Interviewer: The target is a DUF5753 domain-containing protein from Streptomycetaceae: MEFATGTVELEPLQNGILELLRSANYLQAFENTIVQGVLQTEAYARSVFEGVRGLYPVSADDIDAAIKARMVRRELIDGKRQFEIILTEHALTAPLASEDVMRGQMAHLLECLDLPGMTIGVIPRGVVLNQPWAFSITNSVRVDLDQYGGPLTVTDPAAVARFRGVFDELRGLAVYGDDVRALITGLMPA

The starting nanobody, numbered sequentially along its chain, is: QVQLQESGGGLVQPGGSLRLSCAASGFDLDNFMMSWVRQAPGEGREWVSSIRPFADVTYYADSVKGRFTIARDNVKNTLYLLMDSLKSDDTAVYYCAKSEKLAPKTLDADYWGQGTQVTVSS

Here is the predicted structure of the unmutated complex.
């Protein structure tokens, strides 16, 4: 776990994530409350980072730089590595941004369904979840979580295997393909 | 250039066995979701089995569980379907399929082979 002393610095954290993705062949991510970073539009990402200002002392310049670093991730969706992302329905509908921004984010997700090396599943509302934490797994050997005290990285093989098992269960609860396209389309703000 | 070539089909009596092969070129099998899909005469395509990249997790349609085994040989870059206890209902053209997506139990594939005929008859 790496944690900046004093103020939270968003850009270095985002650059660290970018470097991890560049080295990866396979990323699995589960998000229960927000759209996963690699799938975010700039406007949605801004709303997310501005929300952090209410929780942590960050500057507007750090937010701008962090957003730019996050948008670079989208270039890594090129079919050379596999992204497998599972979202809850709540992550799609939570009012983190204006209706216009949320509509744009949902439209972007629909486009992402067709990107090479990108698999998106959504767990519908009403499905019972016993897995309360968002997490990502890189190359089947490294788990990363955001926790209240900062980012947490898990590399112990037994612990990683448990997260992989949790991801397998989540995969069985999600809908994909035409079903996920219909679900997202039906959730878009009017 | 991605190519998939199936072989190993044929005529077999009920209760018999066959091994289908799918030779792949233009990509490494181990990096993609690979599937077997079949189509009986006059019917739509039916997903049969898949094998995931990276972790060798396998999936089977209920109609073939316990009778069919999917496997791959990364050295030969070849996908296999080992079919035991064949029934007349297994008569179909069998296709090997490659997907860029990792969604389970899907007919969505980016590339398909030409197919190999399996006929189970008394």
């Amino acid at each position: 776990m790496e944690f900046a002393t004093g103020t939270v610095e968003l850009e270095p954290l985002q650059n660290g994530i970018l470097e991890l993705l560049r080295s990866a062949n396979y990323l699995q991510a589960f998000e229960n409350t927000i759209v996963q970073g690699v799938l975010q539009t700039e406007a949605y990402a801004r709303s997310v980072f501005e929300g952090v200002r209410g929780l942590y002392p960050v500057s507007a310049d750090d937010i701008d730089a962090a957003i730019k670093a996050r948008m670079v991730r989208r270039e890594l969706i090129d079919g050379k590595r596999q992204f497998e992302i599972i979202l809850t329905e709540h992550a799609l509908t939570a009012p983190l941004a204006s209706e216009d921004v949320m509509r744009g984010q949902m439209a972007h997700l629909l486009e992402c369904l067709d990107l090479p090396g990108m698999t998106i599943g959504v767990i519908p509302r009403g499905v019972v979840l016993n897995q309360p934490w968002a997490f990502s797994i890189t190359n089947s050997v490294r788990v990363d979580l955001d926790q209240y005290g900062g980012p947490l990285t898990v590399t112990d093989p037994a612990a990683v295997a448990r997260f992989r098992g949790v991801f397998d269960e989540l995969r069985g609860l999600a809908v994909y393909g035409d079903d996920v396209r219909a679900l997202i389309t039906g959730l878009m703000p009017a | 250039q991605v190519q998939l070539q199936e072989s190993g089909g044929g005529l077999v009596q009920p209760g018999g066995s066959l091994r289908l092969s799918c030779a792949a070129s233009g990509f490494d099998l181990d990096n993609f979701m690979m599937s077997w899909v079949r189509q009986a005469p006059g019917e739509g395509r039916e997903w049969v089995s898949s094998i995931r990249p990276f972790a060798d997790v396998t999936y089977y349609a209920d109609s073939v569980k316990g009778r069919f085994t999917i496997a791959r040989d990364n050295v030969k870059n070849t996908l296999y379907l080992l079919m035991d206890s064949l029934k007349s209902d297994d008569t179909a053209v069998y296709y090997c399929a490659k997907s860029e997506k990792l969604a389970p139990k899907t007919l969505d594939a980016d590339y398909w082979g030409q197919g190999t005929q399996v006929t189970v008859s008394s």

Designer: Every structure and every effect on binding here is a computational prediction, not a measurement.

Interviewer: The first trial pairs p.Arg52Tyr with p.Phe54Thr. Binder Arg52 hydrogen-bonds to target Tyr26, forms a salt bridge with Glu84 and lies against Arg171, while binder Phe54 rests on target Tyr26 and Gln82. Is the prediction better, worse or a tie?

Designer: Better, so this becomes the parent, the design that further mutations build on. In the binder, Tyr52 lies against target Arg171, Thr54 hydrogen-bonds to target Ser140, Pro53 meets target Tyr26, and Leu102 leaves target Gln82. Removing a positive charge beside Arg171 may help, but this trial cannot separate the two mutations.

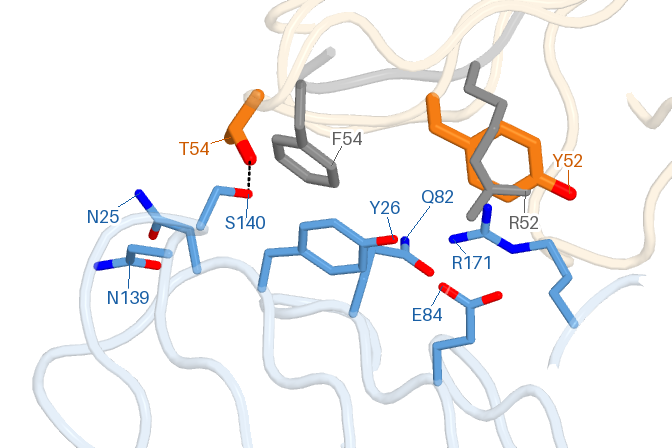
The mutations p.Arg52Tyr and p.Phe54Thr, with old side chains gray, new ones orange, and target residues including Tyr26, Glu84, Ser140 and Arg171 blue. Here and below, any dashes link polar atoms that lie close in one sampled model; only those that persist from model to model count as bonds in the text.

Interviewer: Do p.Tyr52Ile and p.Thr54Met, replacing those partners of target Arg171 and Ser140, make the binder less effective?

Designer: Yes, it is predicted to be far less effective, and the parent stays. The variant has no reliable placement on the target, so there are no contacts to show which mutation is responsible.

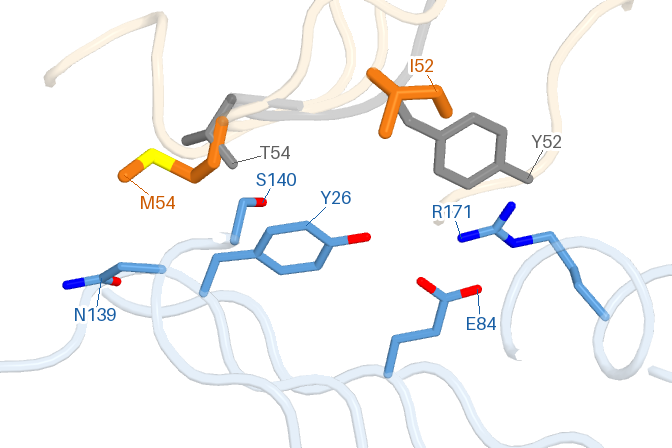
The mutations p.Tyr52Ile and p.Thr54Met, with target Tyr26, Glu84, Asn139, Ser140 and Arg171.

Interviewer: Imagine the parent with only p.Tyr52Arg, exchanging the ring against target Arg171 for the original arginine. How would its affinity compare?

Designer: Its predicted affinity is lower. Arg52 regains its bonds to target Tyr26 and Glu84, and the binder shifts: its Pro53 leaves target Tyr26, its Tyr59 bonds to the backbone of target Asp168, and its Tyr59 and Lys105 reach target Gly172. I infer that the salt bridge doesn't make up for losing the ring and putting like charges side by side.

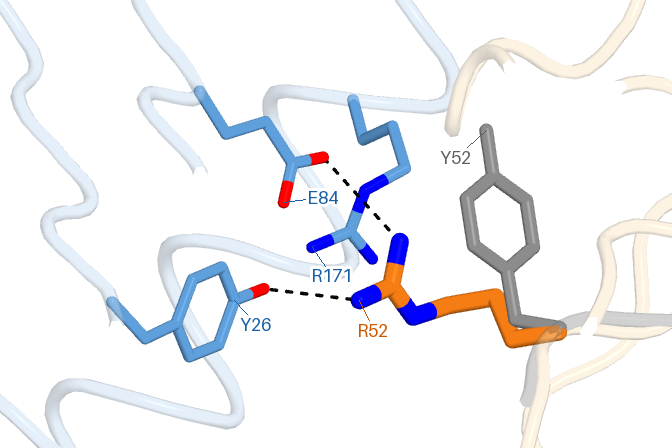
The mutation p.Tyr52Arg near target Tyr26, Glu84 and Arg171, with the old binder overlaid on the new pose.

Interviewer: Now p.Tyr52Arg comes with p.Ala103Tyr. The outgoing tyrosine touches target Arg171, and the alanine, in CDR3, touches target Tyr176. Better, worse or a tie?

Designer: Far worse, by prediction. Binder Arg52 again pairs with target Glu84 beside Arg171, binder Tyr103 contacts target Thr119 and Tyr176, and binder Asn31 meets target Asn25. The drop exceeds that for arginine alone, suggesting that a bulky residue at 103 adds a cost, at least alongside Arg52.

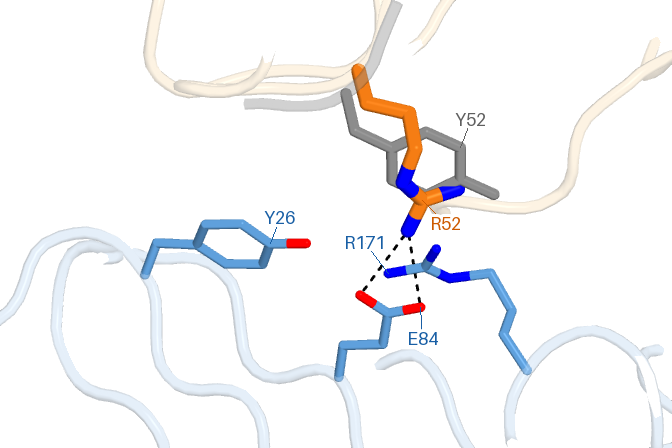
The mutation p.Tyr52Arg, with target Tyr26, Glu84 and Arg171.

Interviewer: Binder Thr54 hydrogen-bonds to target Ser140, and binder Tyr59 both leans on and hydrogen-bonds to target Arg171. Do p.Thr54Arg and p.Tyr59Phe weaken binding?

Designer: Yes, predicted binding is much weaker, with no dependable pose. Phenylalanine lacks tyrosine's hydrogen-bonding hydroxyl, and arginine brings positive charge toward a surface that already carries arginines. Either could be to blame.

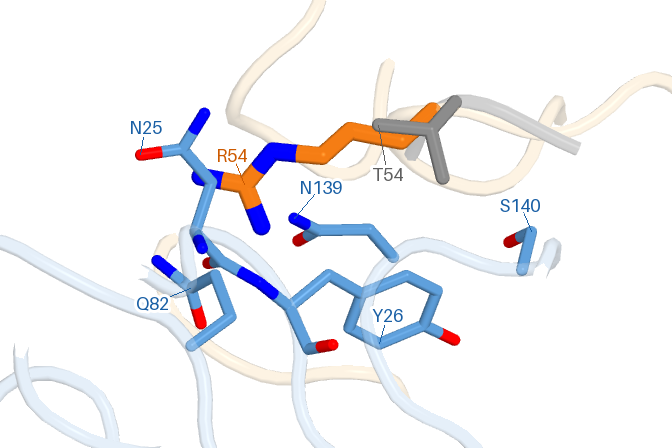
The mutation p.Thr54Arg, overlaid on the parent's pose, with target residues including Tyr26, Asn139 and Ser140.

Interviewer: Suppose the only difference is p.Tyr59Gly, removing that side chain from beside target Arg171. What happens to affinity?

Designer: It is computed to fall far below the parent's, and the binder finds no convincing position. Tyr59 therefore seems important, probably for its ring and hydrogen bond, although glycine could also loosen the local backbone.

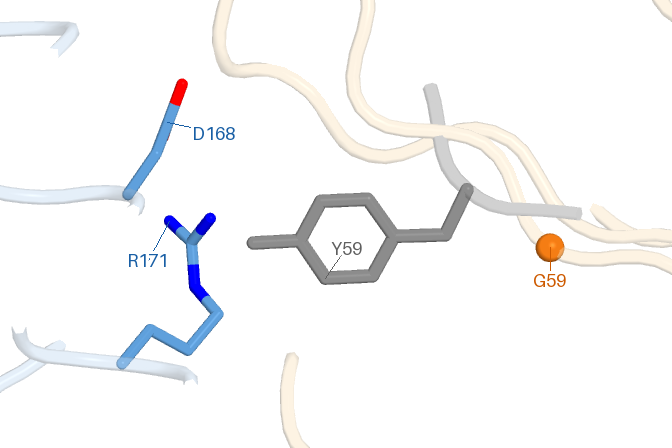
The mutation p.Tyr59Gly, with target Asp168 and Arg171.

Interviewer: In CDR3, Glu100 only grazes target Gln82 and Gly117, while the binder's Pro104 sits against target Arg171 and Tyr176. How would you tag p.Glu100Asn with p.Pro104Ser?

Designer: Far worse in the prediction, with the complex too uncertain to read. Losing proline's nonpolar contact and its restraint on the loop is a plausible cause, but the glutamate's charge disappears at the same time.

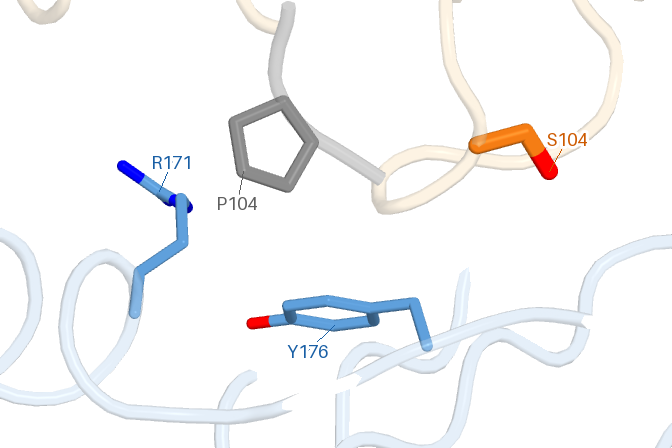
The mutation p.Pro104Ser, overlaid on the parent's pose, with target Arg171 and Tyr176.

Interviewer: Binder Pro53 rests on target Tyr26. Does p.Pro53Val make the binder less effective?

Designer: Yes, less effective as modelled. Val53 keeps no steady contact, and the pose moves. Binder Tyr59 and Lys105 reach target Gly172, but binder Tyr52 comes off target Arg171, and binder Leu102 loses its packing against target Thr119. Proline may hold CDR2 in a shape that seats the other contacts.

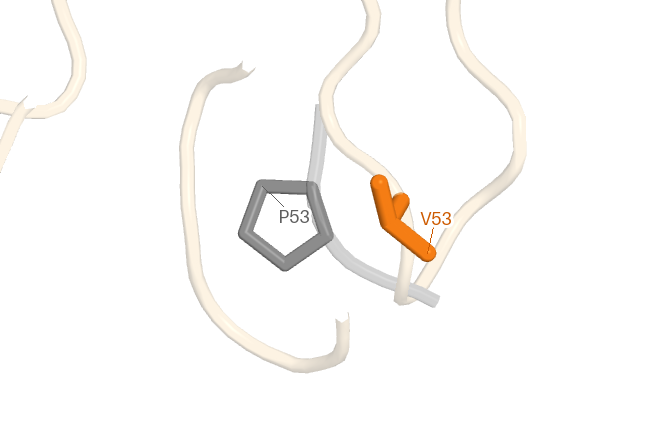
The mutation p.Pro53Val, with the old binder overlaid on the new pose and no target residue near enough to draw.

Interviewer: Picture p.Pro53Trp with p.Glu100Asn, replacing the proline on target Tyr26 and the glutamate that skims target Gln82 and Gly117. How does affinity compare?

Designer: It is expected to be lower than the parent's. Trp53 still touches target Tyr26, and binder Asn100 brushes target Gln82. Binder Tyr59 gains contacts with target Asp168 and Gly172, and binder Lys105 bonds to that glycine's backbone. Touching Tyr26 may be no substitute for proline's shape, though the second mutation clouds that reading.

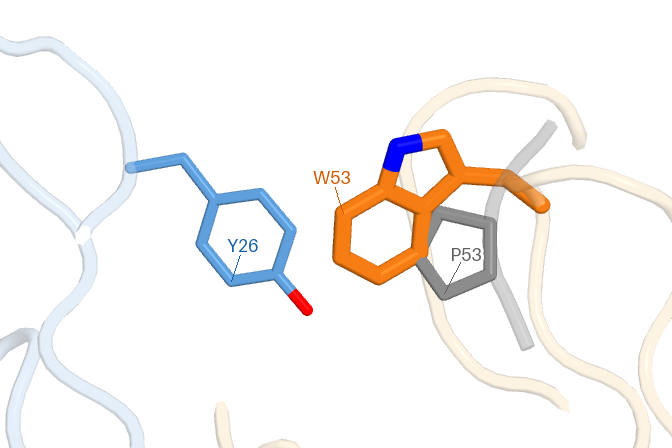
The mutation p.Pro53Trp beside target Tyr26, with the old binder overlaid on the new pose.

Interviewer: Take p.Tyr52Ile by itself, changing the ring that lies on target Arg171. Better, worse or a tie?

Designer: The prediction is far worse, with no trustworthy pose. Since isoleucine and arginine both fall short, the position appears to favor a flat, uncharged aromatic ring, which can lie along an arginine's charged group as a branched aliphatic chain cannot.

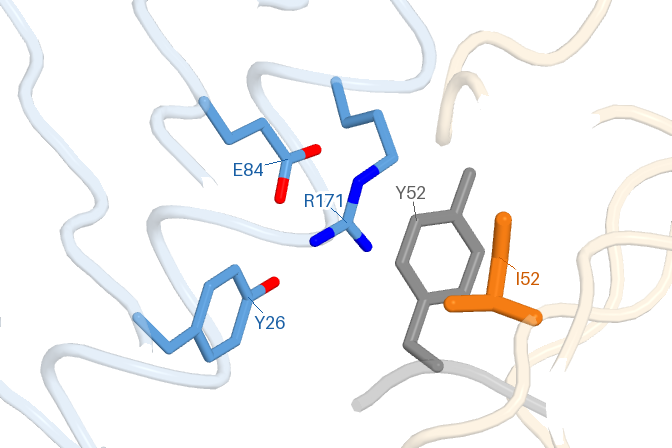
The mutation p.Tyr52Ile, with target Tyr26, Glu84 and Arg171.

Interviewer: Binder Leu102 nestles among target Tyr26, Glu84 and Thr119, and its backbone hydrogen-bonds to that threonine. Does p.Leu102His impair binding?

Designer: Yes, severely, according to the prediction, and no clear binding arrangement emerges. Histidine is flatter and more polar, so it probably fits poorly where leucine's nonpolar branches meet the target's strands.

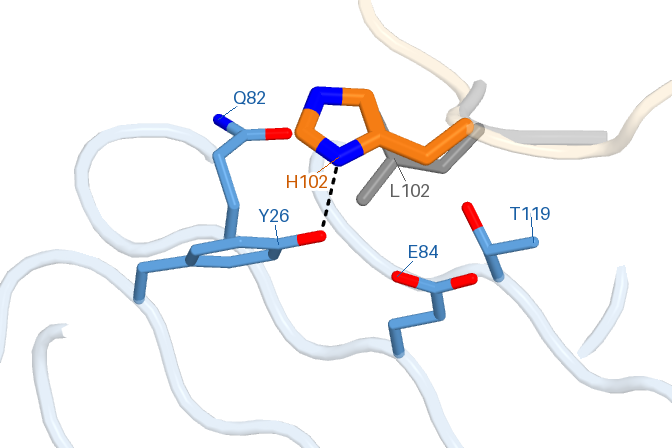
The mutation p.Leu102His, with target Tyr26, Gln82, Glu84 and Thr119.

Interviewer: Imagine only p.Thr54Met, replacing the threonine that hydrogen-bonds to target Ser140. Where would affinity stand?

Designer: Predicted affinity is higher, and this variant becomes the parent. Met54 lies against target Asn25, Tyr26 and Asn139. Binder Asp56 now also touches target Tyr26 and hydrogen-bonds to Gln28 and Ser140. The longer, flexible side chain seems to cover more surface while the aspartate takes over the bond to serine. The earlier loss with methionine and Ile52 together therefore probably comes from the isoleucine.

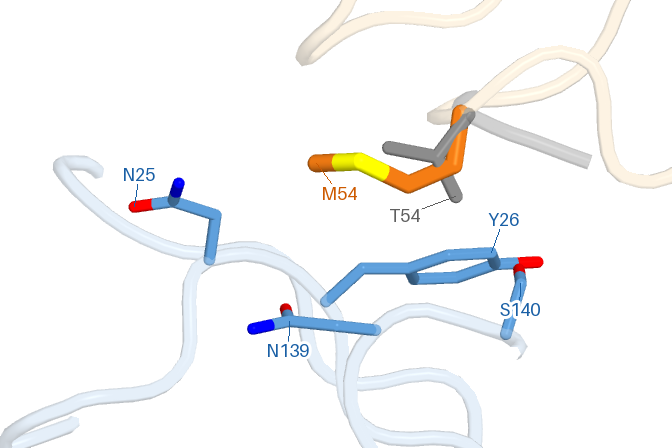
The mutation p.Thr54Met, with target Asn25, Tyr26, Asn139 and Ser140.

Interviewer: Binder Asn31 touches target Asn25. Binder Asp56, besides those contacts you describe, forms salt bridges with target Arg164 and Arg171 and a backbone hydrogen bond to Arg164. What tag goes on p.Asn31Trp with p.Asp56Ser?

Designer: Worse, as computed. Trp31 keeps the contact with target Asn25, but binder Met54 loses it, and binder Ser56 only skims target Tyr26, Ser140 and Arg164. Losing the aspartate's polar network is a likely cause, though the bulky tryptophan may contribute.

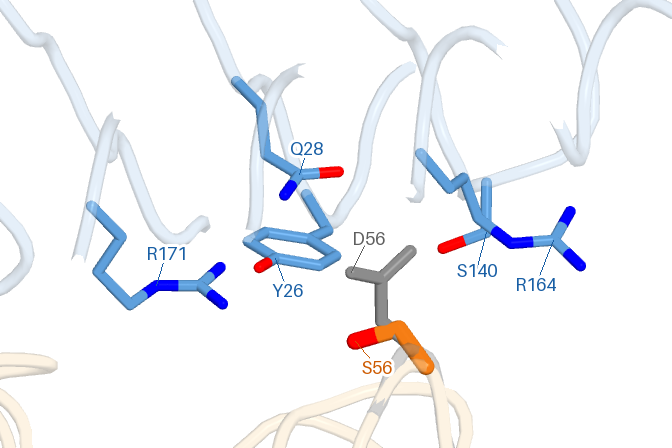
The mutation p.Asp56Ser, with target Tyr26, Gln28, Ser140, Arg164 and Arg171.

Interviewer: Do p.Tyr52Ile and p.Ala103Ile, at the binder's contacts with target Arg171 and Tyr176 respectively, make it less effective?

Designer: Yes, far less effective in the prediction, which leaves its placement unresolved. Ile52 alone is very costly in the previous parent, so this says little about isoleucine at 103.

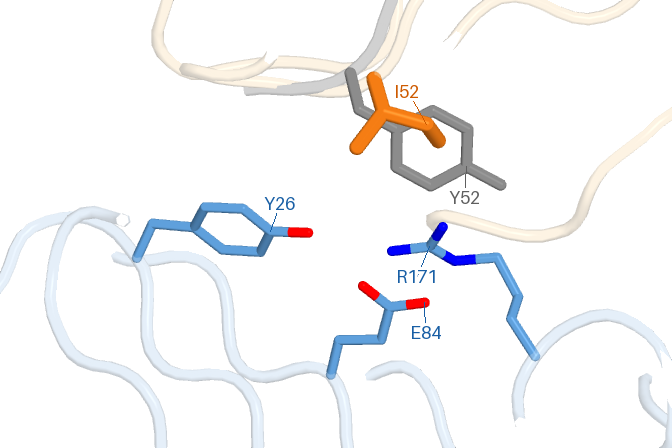
The mutation p.Tyr52Ile, with target Tyr26, Glu84 and Arg171.

Interviewer: Consider p.Leu102Ser with p.Pro104Val. The leucine contacts target Tyr26, Glu84 and Thr119, and the proline contacts target Arg171 and Tyr176. How would affinity compare with the parent's?

Designer: Modelled affinity is much lower, without a credible pose. Serine removes most of leucine's nonpolar bulk, and valine lacks proline's backbone ring. Either change could unseat CDR3.

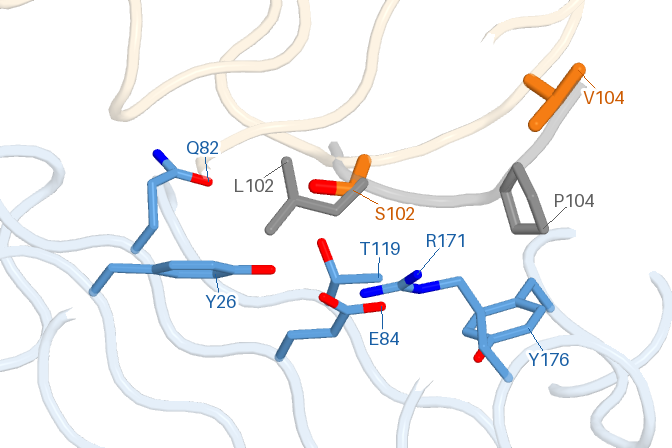
The mutations p.Leu102Ser and p.Pro104Val, with target residues including Tyr26, Thr119, Arg171 and Tyr176.

Interviewer: Binder Asp56 pairs with target Arg164 and Arg171, and binder Lys101 hydrogen-bonds to the backbone of target Leu113, Leu115 and Met118. Is p.Asp56Asn with p.Lys101Pro better, worse or a tie?

Designer: It is predicted to be far worse, with no well-defined complex. Asparagine gives up the negative charge, while proline removes lysine's amino group and constrains the loop. Both could hurt, and their shares are unknown.

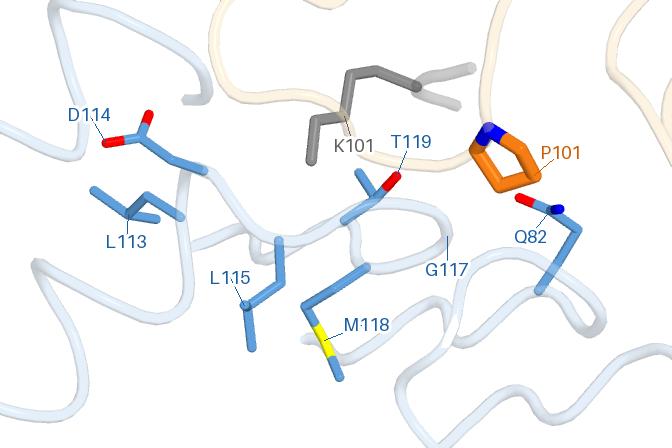
The mutation p.Lys101Pro, overlaid on the parent's pose, with target residues including Leu113, Leu115 and Met118.

Interviewer: Which design ranks best overall?

Designer: The one carrying p.Arg52Tyr and p.Phe54Met relative to the start. It is predicted to bind far better than the starting nanobody, with moderate confidence in the modelled interface.

Its sequence is: QVQLQESGGGLVQPGGSLRLSCAASGFDLDNFMMSWVRQAPGEGREWVSSIYPMADVTYYADSVKGRFTIARDNVKNTLYLLMDSLKSDDTAVYYCAKSEKLAPKTLDADYWGQGTQVTVSS

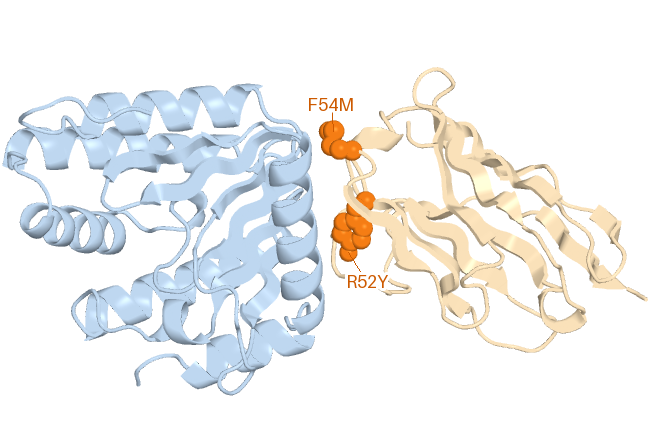
The whole final complex, with the target pale blue, the binder pale orange, and the side chains changed by p.Arg52Tyr and p.Phe54Met as orange spheres.

Interviewer: What does this target want from a binder?

Designer: In CDR2, the predictions favor tyrosines at 52 and 59 against target Arg171, proline at 53 against target Tyr26, and a flexible, nonpolar methionine at 54 reaching target Asn25, Tyr26 and Asn139. In CDR3, they favor leucine at 102 against the target's strands. Single mutations support each of these.

The evidence is less direct for positions changed only in pairs. There the predictions favor a negative charge at 56 for target Arg164 and Arg171, lysine at 101 to bond to the target's backbone, and a compact alanine and proline at 103 and 104 against target Tyr176.

They argue against arginine or isoleucine at 52, replacing the proline at 53, stripping the side chain from 59, and polar residues at 102. Extra contacts are no guarantee either: even a salt bridge to target Glu84 comes with weaker predicted binding when the arginine making it sits beside target Arg171.